# Mutating a Nanobody Against a RelE Family Toxin

The target is a type II toxin-antitoxin system RelE family toxin from Shinella sp.

Target sequence: MKKVIYSKHVLKAFNQMPADDVRRIRSKFLQYASDPASMANNVKRLQGLEYYRLRVGDWRAIFREDGLIVDVIKVARRDTIYKGIPE

Starting nanobody, numbered sequentially along the chain: QVQLQESGGGLVQAGGSLRLSCAASGNTDDIRFTGWYRQAPGKERELVAGIVDDGSTVYADSVKGRFTISRDNAKNTVYLQMNSLKPEDTAVYYCAVRVEVPPNSLRPYIYWGQGTQVTVSS

This is the structural model for those sequences.
Amino acid sequence: MKKVIYSKHVLKAFNQMPADDVRRIRSKFLQYASDPASMANNVKRLQGLEYYRLRVGDWRAIFREDGLIVDVIKVARRDTIYKGIPE
Amino acid sequence: QVQLQESGGGLVQAGGSLRLSCAASGNTDDIRFTGWYRQAPGKERELVAGIVDDGSTVYADSVKGRFTISRDNAKNTVYLQMNSLKPEDTAVYYCAVRVEVPPNSLRPYIYWGQGTQVTVSS
Repeated sequence: MKKVIYSKHVLKAFNQMPADDVRRIRSKFLQYASDPASMANNVKRLQGLEYYRLRVGDWRAIFREDGLIVDVIKVARRDTIYKGIPE
Repeated sequence: QVQLQESGGGLVQAGGSLRLSCAASGNTDDIRFTGWYRQAPGKERELVAGIVDDGSTVYADSVKGRFTISRDNAKNTVYLQMNSLKPEDTAVYYCAVRVEVPPNSLRPYIYWGQGTQVTVSS
């Protein structure tokens, strides 16, 4: 089972979100980390080979994956997830 | 902004032990994760052990029970103790760190060492 780690920016975003939504996102990352195939419809590859997006309702999370870890770097609403990220 | 120096590789017989060191310098306060990766000829680089800034650790199944990662914060150094070494552990071992960067930053989020050769003879 892969380890999920959250950036400080994601933890700050979590503090400003409804608690139920945070729990759903954390739960979906744990599901992905233990059984990636079960999340195939919710995960899309972005920005070359190293970035992925997880969909949870209206929320989107951007992460990088590396053998043993799932490194979550941004969480936002679907309409704002790409704002403020350089190409 | 982080420089890494690996040491401790070498030639050892199967069943033997080695301890690798990864000394970090520069802006080390932003390190979120330190990992040991290995790459054997003709194979992809793989993460074999890692330590998170909260102290939790991860291991590849192929090394569990044999390898132990640890950290000395006073020396900014991460160690990989490799016991019960097998010929299939032969590889170049790299340490790498993942650092906190803002979501809108173009700065690198991962820094690599130059690698140290580990050779396990039968």

All structures and shifts in binding described here are computed predictions, unconfirmed by experiment.

## L106W

Binder Leu106, in CDR3, rests against target Pro86. With tryptophan in its place the mutant ranks about the same, and the starting sequence remains the working design. The indole reaches target Leu46, Leu49, Tyr51, Ile62, Lys74 and Gly84 through Pro86, and the residue hydrogen-bonds to the backbone of Lys83 and Gly84. The contacts do not explain why this brings no gain.

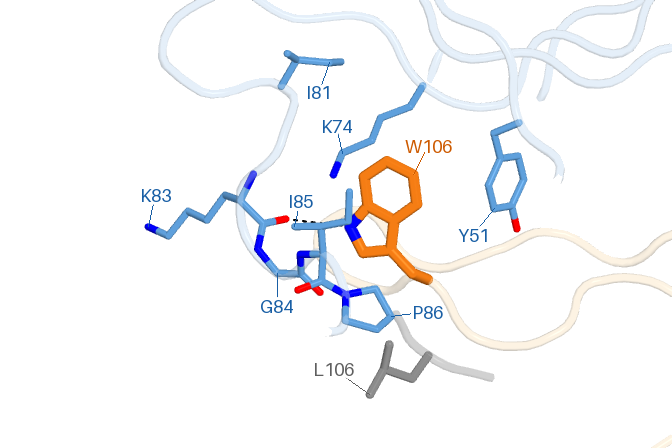
L106W, with the old binder laid onto the new pose, shows the old side chain in gray, the new in orange and target residues including Tyr51, Lys74 and Pro86 in blue. In every panel, a dashed line is a polar contact in that particular model; the discussion ignores those that don't recur across predictions.

## E100V

Valine replaces CDR3 Glu100, which lies along target Ser7, Lys8 and His9, hydrogen-bonding to the backbone of the last two and to the His9 side chain. The calculation strongly disfavors the mutant. No reliable pose emerges, probably because valine cannot supply the carboxylate's hydrogen bonds at the start of the target helix.

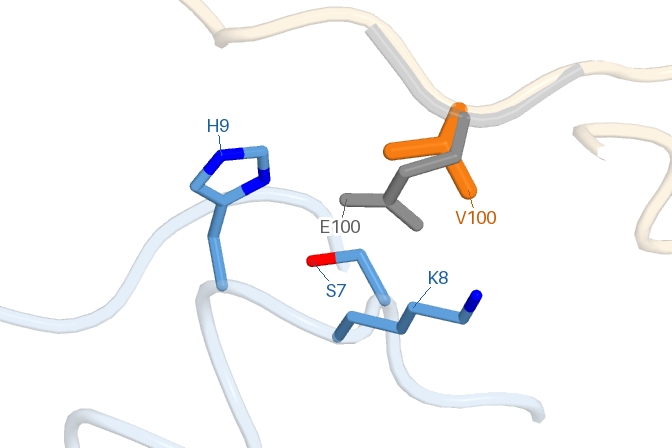
E100V, laid onto the earlier pose, with target Ser7, Lys8 and His9.

## V58S/E100L/S105N

Binder Glu100 changes along with Val58, which meets target Lys3 and Leu68 from CDR2, and Ser105, which has no steady partner. This mutant ranks far worse and cannot be placed with confidence. Given E100V, losing the glutamate may be explanation enough.

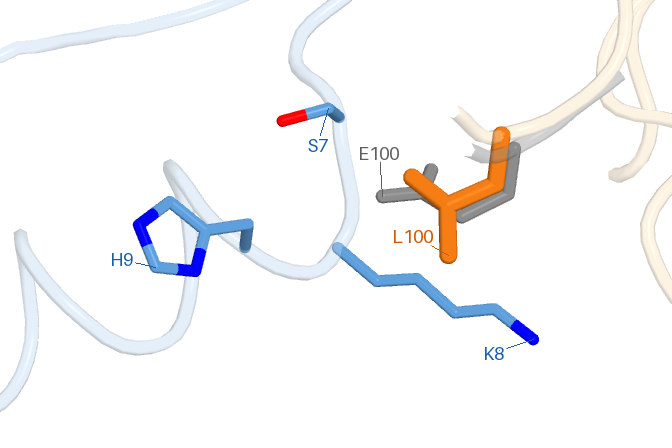
E100L with target Ser7, Lys8 and His9.

## V101Q/N104D/L106W

In CDR3, Val101 grazes target His9, Asn104 contacts target Gly84, and Leu106 meets target Pro86. The triple mutant ranks better and becomes the working design.

The pose shifts. The backbones of binder Gln101, Pro103 and Trp106 hydrogen-bond to target His9, Lys74 and Tyr51, respectively, while binder Asp104 only brushes Lys74. The tryptophan occupies the same largely hydrophobic pocket as before and also reaches target Tyr82. Since L106W alone is neutral, the gain presumably involves one or both of the other mutations, perhaps through reseating the loop.

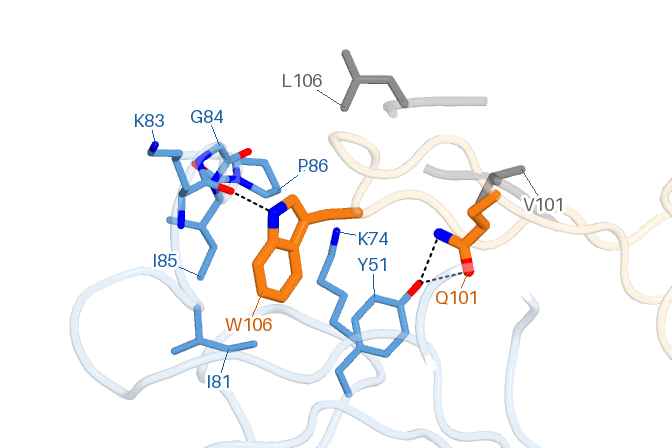
L106W and V101Q, with the old binder laid onto the new pose, and target residues including Tyr51, Lys74 and Lys83 through Pro86.

## D53Y/P103Q/R107Y

Binder Pro103 lies against target His9 and bonds through its backbone to Lys74. Binder Arg107 skims target Tyr51, and CDR2 Asp53 has no steady contact. By the model, the mutant is less likely to bind. Gln103 keeps only a trace of the His9 contact and loses the Lys74 bond, and neither new tyrosine adds a contact. Proline may help shape the loop, though its effect is not isolated.

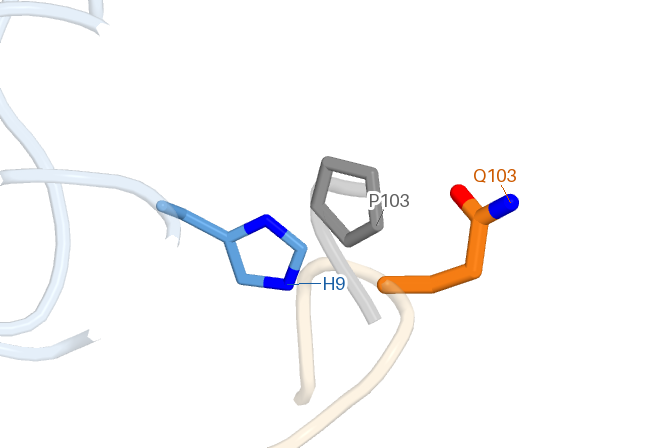
P103Q with target His9.

## F33L/D104E/S105T

CDR1 Phe33 covers target Ile5 and Ile69. In CDR3, Asp104 brushes target Lys74, to which the Ser105 backbone hydrogen-bonds. Replacing all three is strongly disfavored by the calculation. Leu33 no longer reaches Ile5, Thr105 loses the bond, and Glu104 merely grazes target Gly84. Either the thinner hydrophobic contact or a disturbed loop could be responsible.

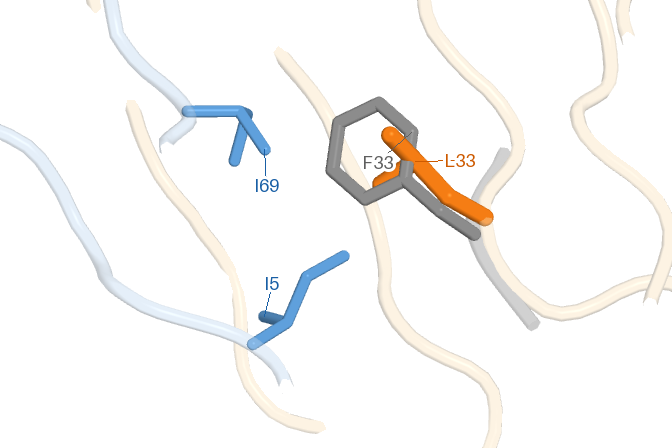
F33L with target Ile5 and Ile69.

## F33M/I110V

Here binder Phe33, over target Ile5 and Ile69, changes together with CDR3 Ile110, at the fringe of target Arg64. The mutant ranks worse. Val110 stays just as peripheral, while Met33 keeps only Ile69. The repeated loss of Ile5 suggests that the broad ring bridges the two target strands better than methionine or leucine.

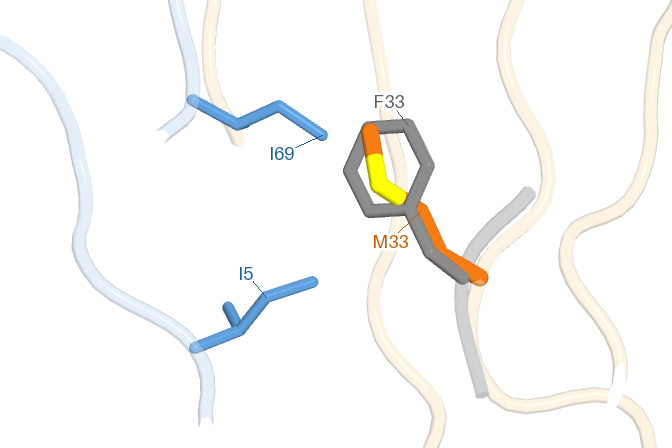
F33M with target Ile5 and Ile69.

## D53E/P102K/P108T

Binder Asp53 has no steady partner, while the CDR3 prolines at 102 and 108 respectively graze target His9 and lean on target Tyr51. The calculation disfavors this combination. Glu53 gains a salt bridge to target Lys8, but Lys102 finds no lasting contact, Thr108 makes only faint ones, and binder Pro103 loses its bond to target Lys74. Removing two prolines may loosen the loop more than the new ion pair can offset.

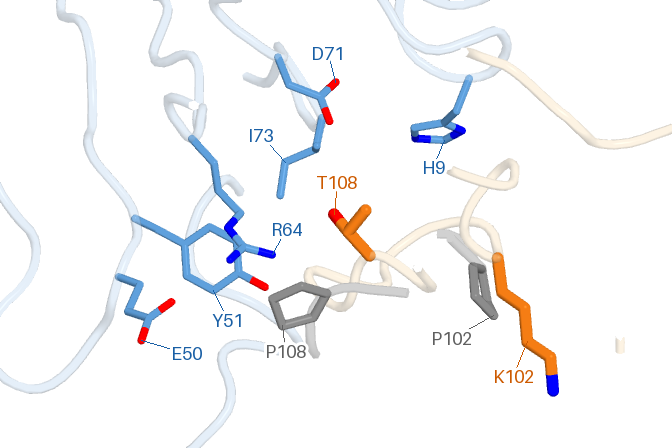
P108T and P102K with target residues including His9, Tyr51 and Arg64.

## R98K/R107V

CDR3 Arg98 contacts target Ile69 and pairs with Asp66 and Asp71, but sits near the target's positive Arg64. Binder Arg107 skims target Tyr51. The model finds the mutant more likely to bind, and both mutations join the working design.

Lys98 keeps Ile69 and the Asp66 salt bridge, gives up Asp71 and, in this pose, no longer crowds Arg64. Val107 still only skims Tyr51. Less repulsion from a basic surface is a plausible reason, but neither mutation can be credited alone.

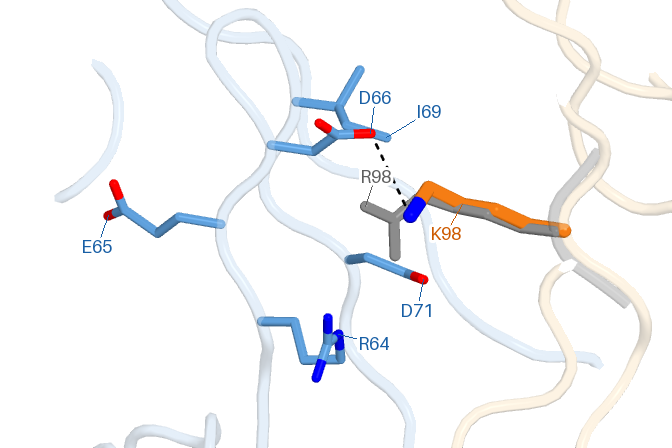
R98K with target Arg64, Glu65, Asp66, Ile69 and Asp71.

## P108K

In the working design, binder Pro108 now rests against target Arg64. Lysine here ranks far worse. It has no steady contact, and although some polar contacts appear elsewhere, the backbones of binder Pro103 and Ser105 release target Lys74. Lost rigidity and a positive charge near Arg64 may both contribute.

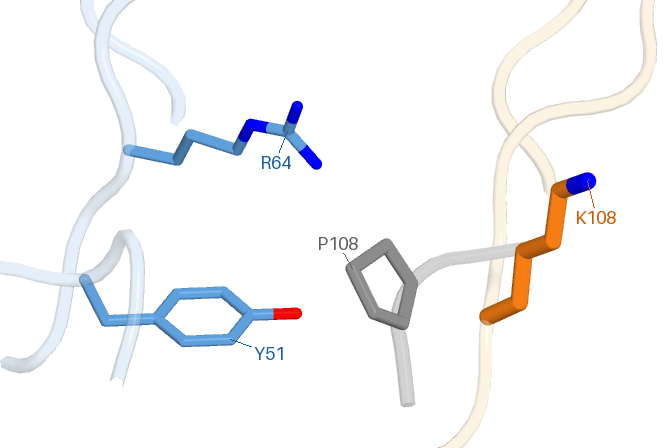
P108K with target Tyr51 and Arg64.

## P102V

Binder Pro102 makes only glancing contact with target His9 and Lys74. The valine mutant is much less likely to bind, by the model. Val102 still grazes His9, but both backbone bonds to Lys74 vanish, as does a bond from binder Gln101 to target Tyr51. This proline probably serves by holding its neighbors in position.

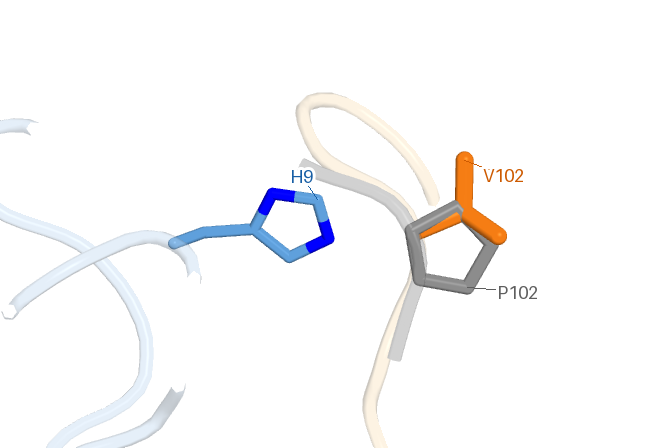
P102V with target His9.

## I110D

Aspartate replaces binder Ile110, which scarcely reaches target Arg64. The calculation favors the mutation, and it enters the working design. Asp110 forms a salt bridge with Arg64, and among other adjustments binder Asp104 settles against target Lys83 and binder Tyr109 against target Tyr51. The likely benefit is that a complementary charge now faces the arginine, where a hydrocarbon did little.

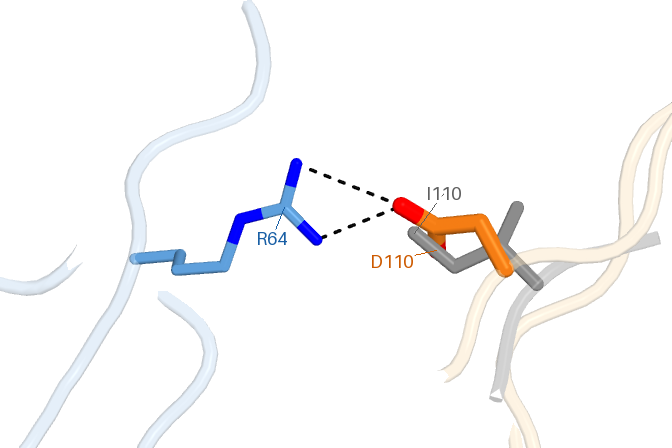
I110D with target Arg64.

## W106M

Binder Trp106 fills the pocket formed by target Leu46, Leu49, Tyr51, Ile62, Lys74, Tyr82 and Gly84 through Pro86, and hydrogen-bonds to the Lys83 backbone. Methionine ranks worse. It retains Leu49, Tyr51, Ile62 and Ile85 and adds target Ile73, but loses the rest. Hydrophobicity alone apparently cannot replace the indole's breadth and hydrogen-bond donor.

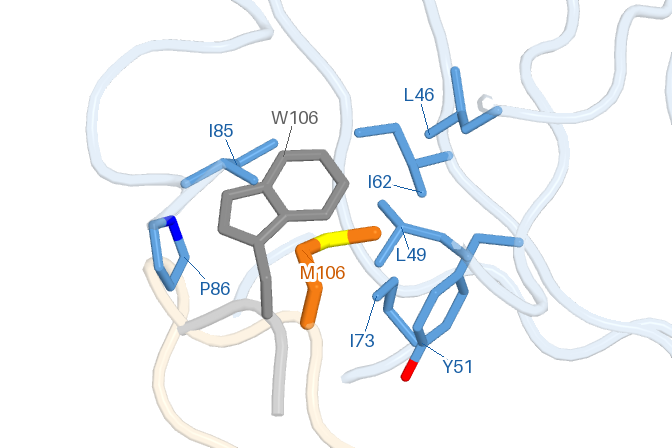
W106M with target residues including Leu49, Tyr51, Ile62 and Ile85.

## W106E

Glutamate takes the place of the same pocket-filling binder tryptophan. This mutant is heavily disfavored by the calculation. Glu106 makes no steady contact, probably because burying a carboxylate among nonpolar side chains costs too much in lost hydration.

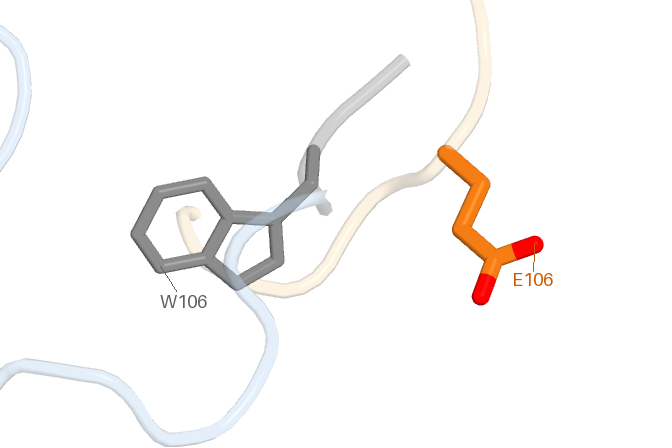
W106E, with the old binder laid onto the new pose and no target residue near enough to draw.

## R32A/D104E

CDR1 Arg32 touches target Ser7 and forms a salt bridge with target Asp71, while binder Asp104 pairs with target Lys83. The model rates the double mutant less likely to bind. Ala32 has no steady partner, and Glu104 only brushes target Lys74. Both salt bridges are gone, and either loss could account for the decline.

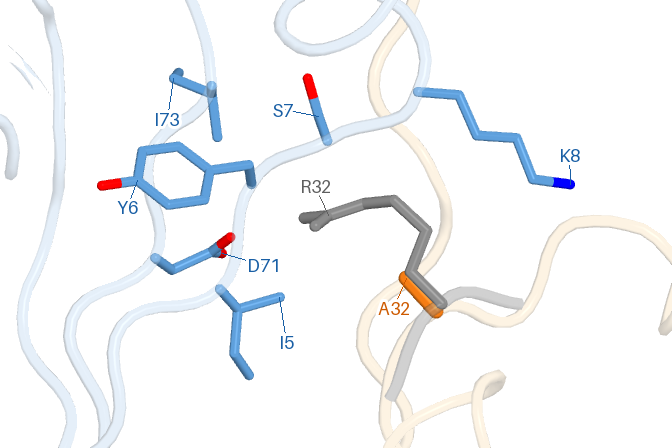
R32A with target residues including Ser7 and Asp71.

## W106R

Arginine is substituted for binder Trp106, which spans the target pocket from Leu46 to Pro86. The mutant ranks worse. Arg106 contacts only Pro86, suggesting that a long side chain with a flat tip still suits this pocket poorly when it carries a charge.

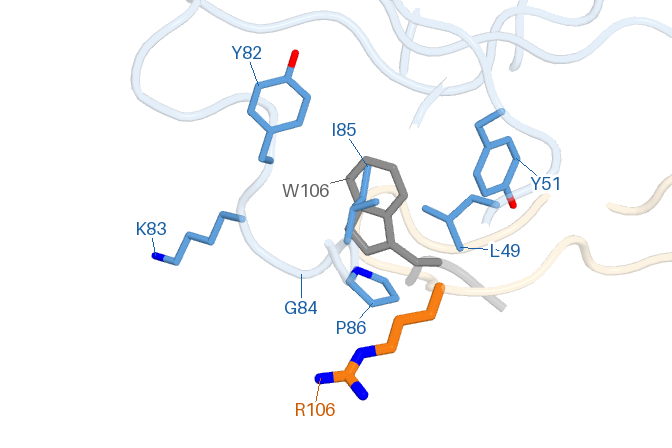
W106R with target Leu49, Tyr51 and Tyr82 through Pro86.

## F33I/Q101R/P108I

Binder Phe33 covers target Ile5 and Ile69, binder Gln101 bonds through its backbone to target His9, and binder Pro108 now grazes target Tyr51. The calculation strongly disfavors the mutant. Ile33 and Arg101 preserve their predecessors' contacts and Ile108 meets target Ile73, so the local contacts explain little. Losses elsewhere, including binder Lys98 against target Ile69 and binder Glu100 against target Lys8, may reflect a wider disturbance.

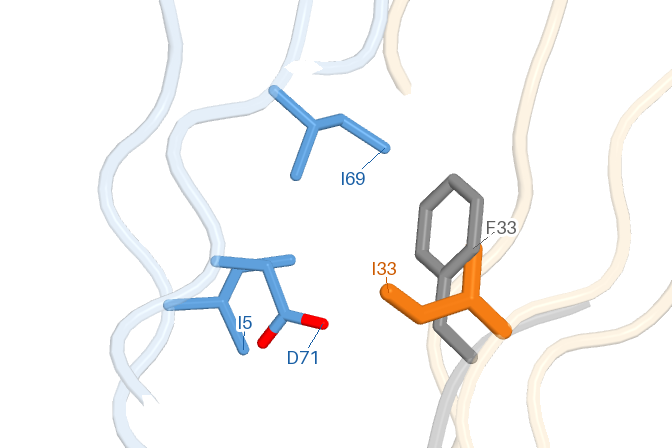
F33I with target Ile5, Ile69 and Asp71.

## V101Q/N104D/L106W with R98K/R107V and I110D

The best design carries these six mutations. It ranks far better than the start, and its interface is predicted with confidence.

Final sequence: QVQLQESGGGLVQAGGSLRLSCAASGNTDDIRFTGWYRQAPGKERELVAGIVDDGSTVYADSVKGRFTISRDNAKNTVYLQMNSLKPEDTAVYYCAVKVEQPPDSWVPYDYWGQGTQVTVSS

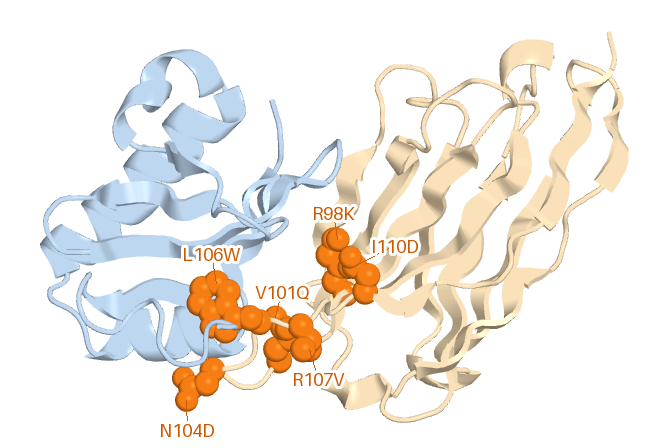
The final complex, with the target pale blue, the binder pale orange and side chains that differ from the start as orange spheres.

## What the predictions favor

The clearest preferences lie in CDR3. The predictions favor glutamate at binder position 100, hydrogen-bonded to the target helix at Lys8 and His9, and aspartate at 110, opposite target Arg64. At 106 they prefer tryptophan to methionine, arginine or glutamate in the pocket around target Leu49, Tyr51 and Ile85, although it brings no gain over leucine in the starting loop. Prolines at 102 and 108 appear to hold the binder backbone where it can bond to target Lys74.

Evidence from combined mutations is less direct. It supports binder Phe33 over target Ile5 and Ile69, Pro103 beside target His9, and salt bridges from binder Arg32, Lys98 and Asp104 to target Asp71, Asp66 and Lys83, respectively. Binder Tyr37, Leu47, Val52, Ser56, Val58 and Ala60 complete the modelled interface around target Lys3, Asp66 and Leu68, but none is tested alone.

The predictions argue against aliphatic residues at binder position 100, a charge of either sign at 106, and replacing the CDR3 prolines, even those that hardly touch the target.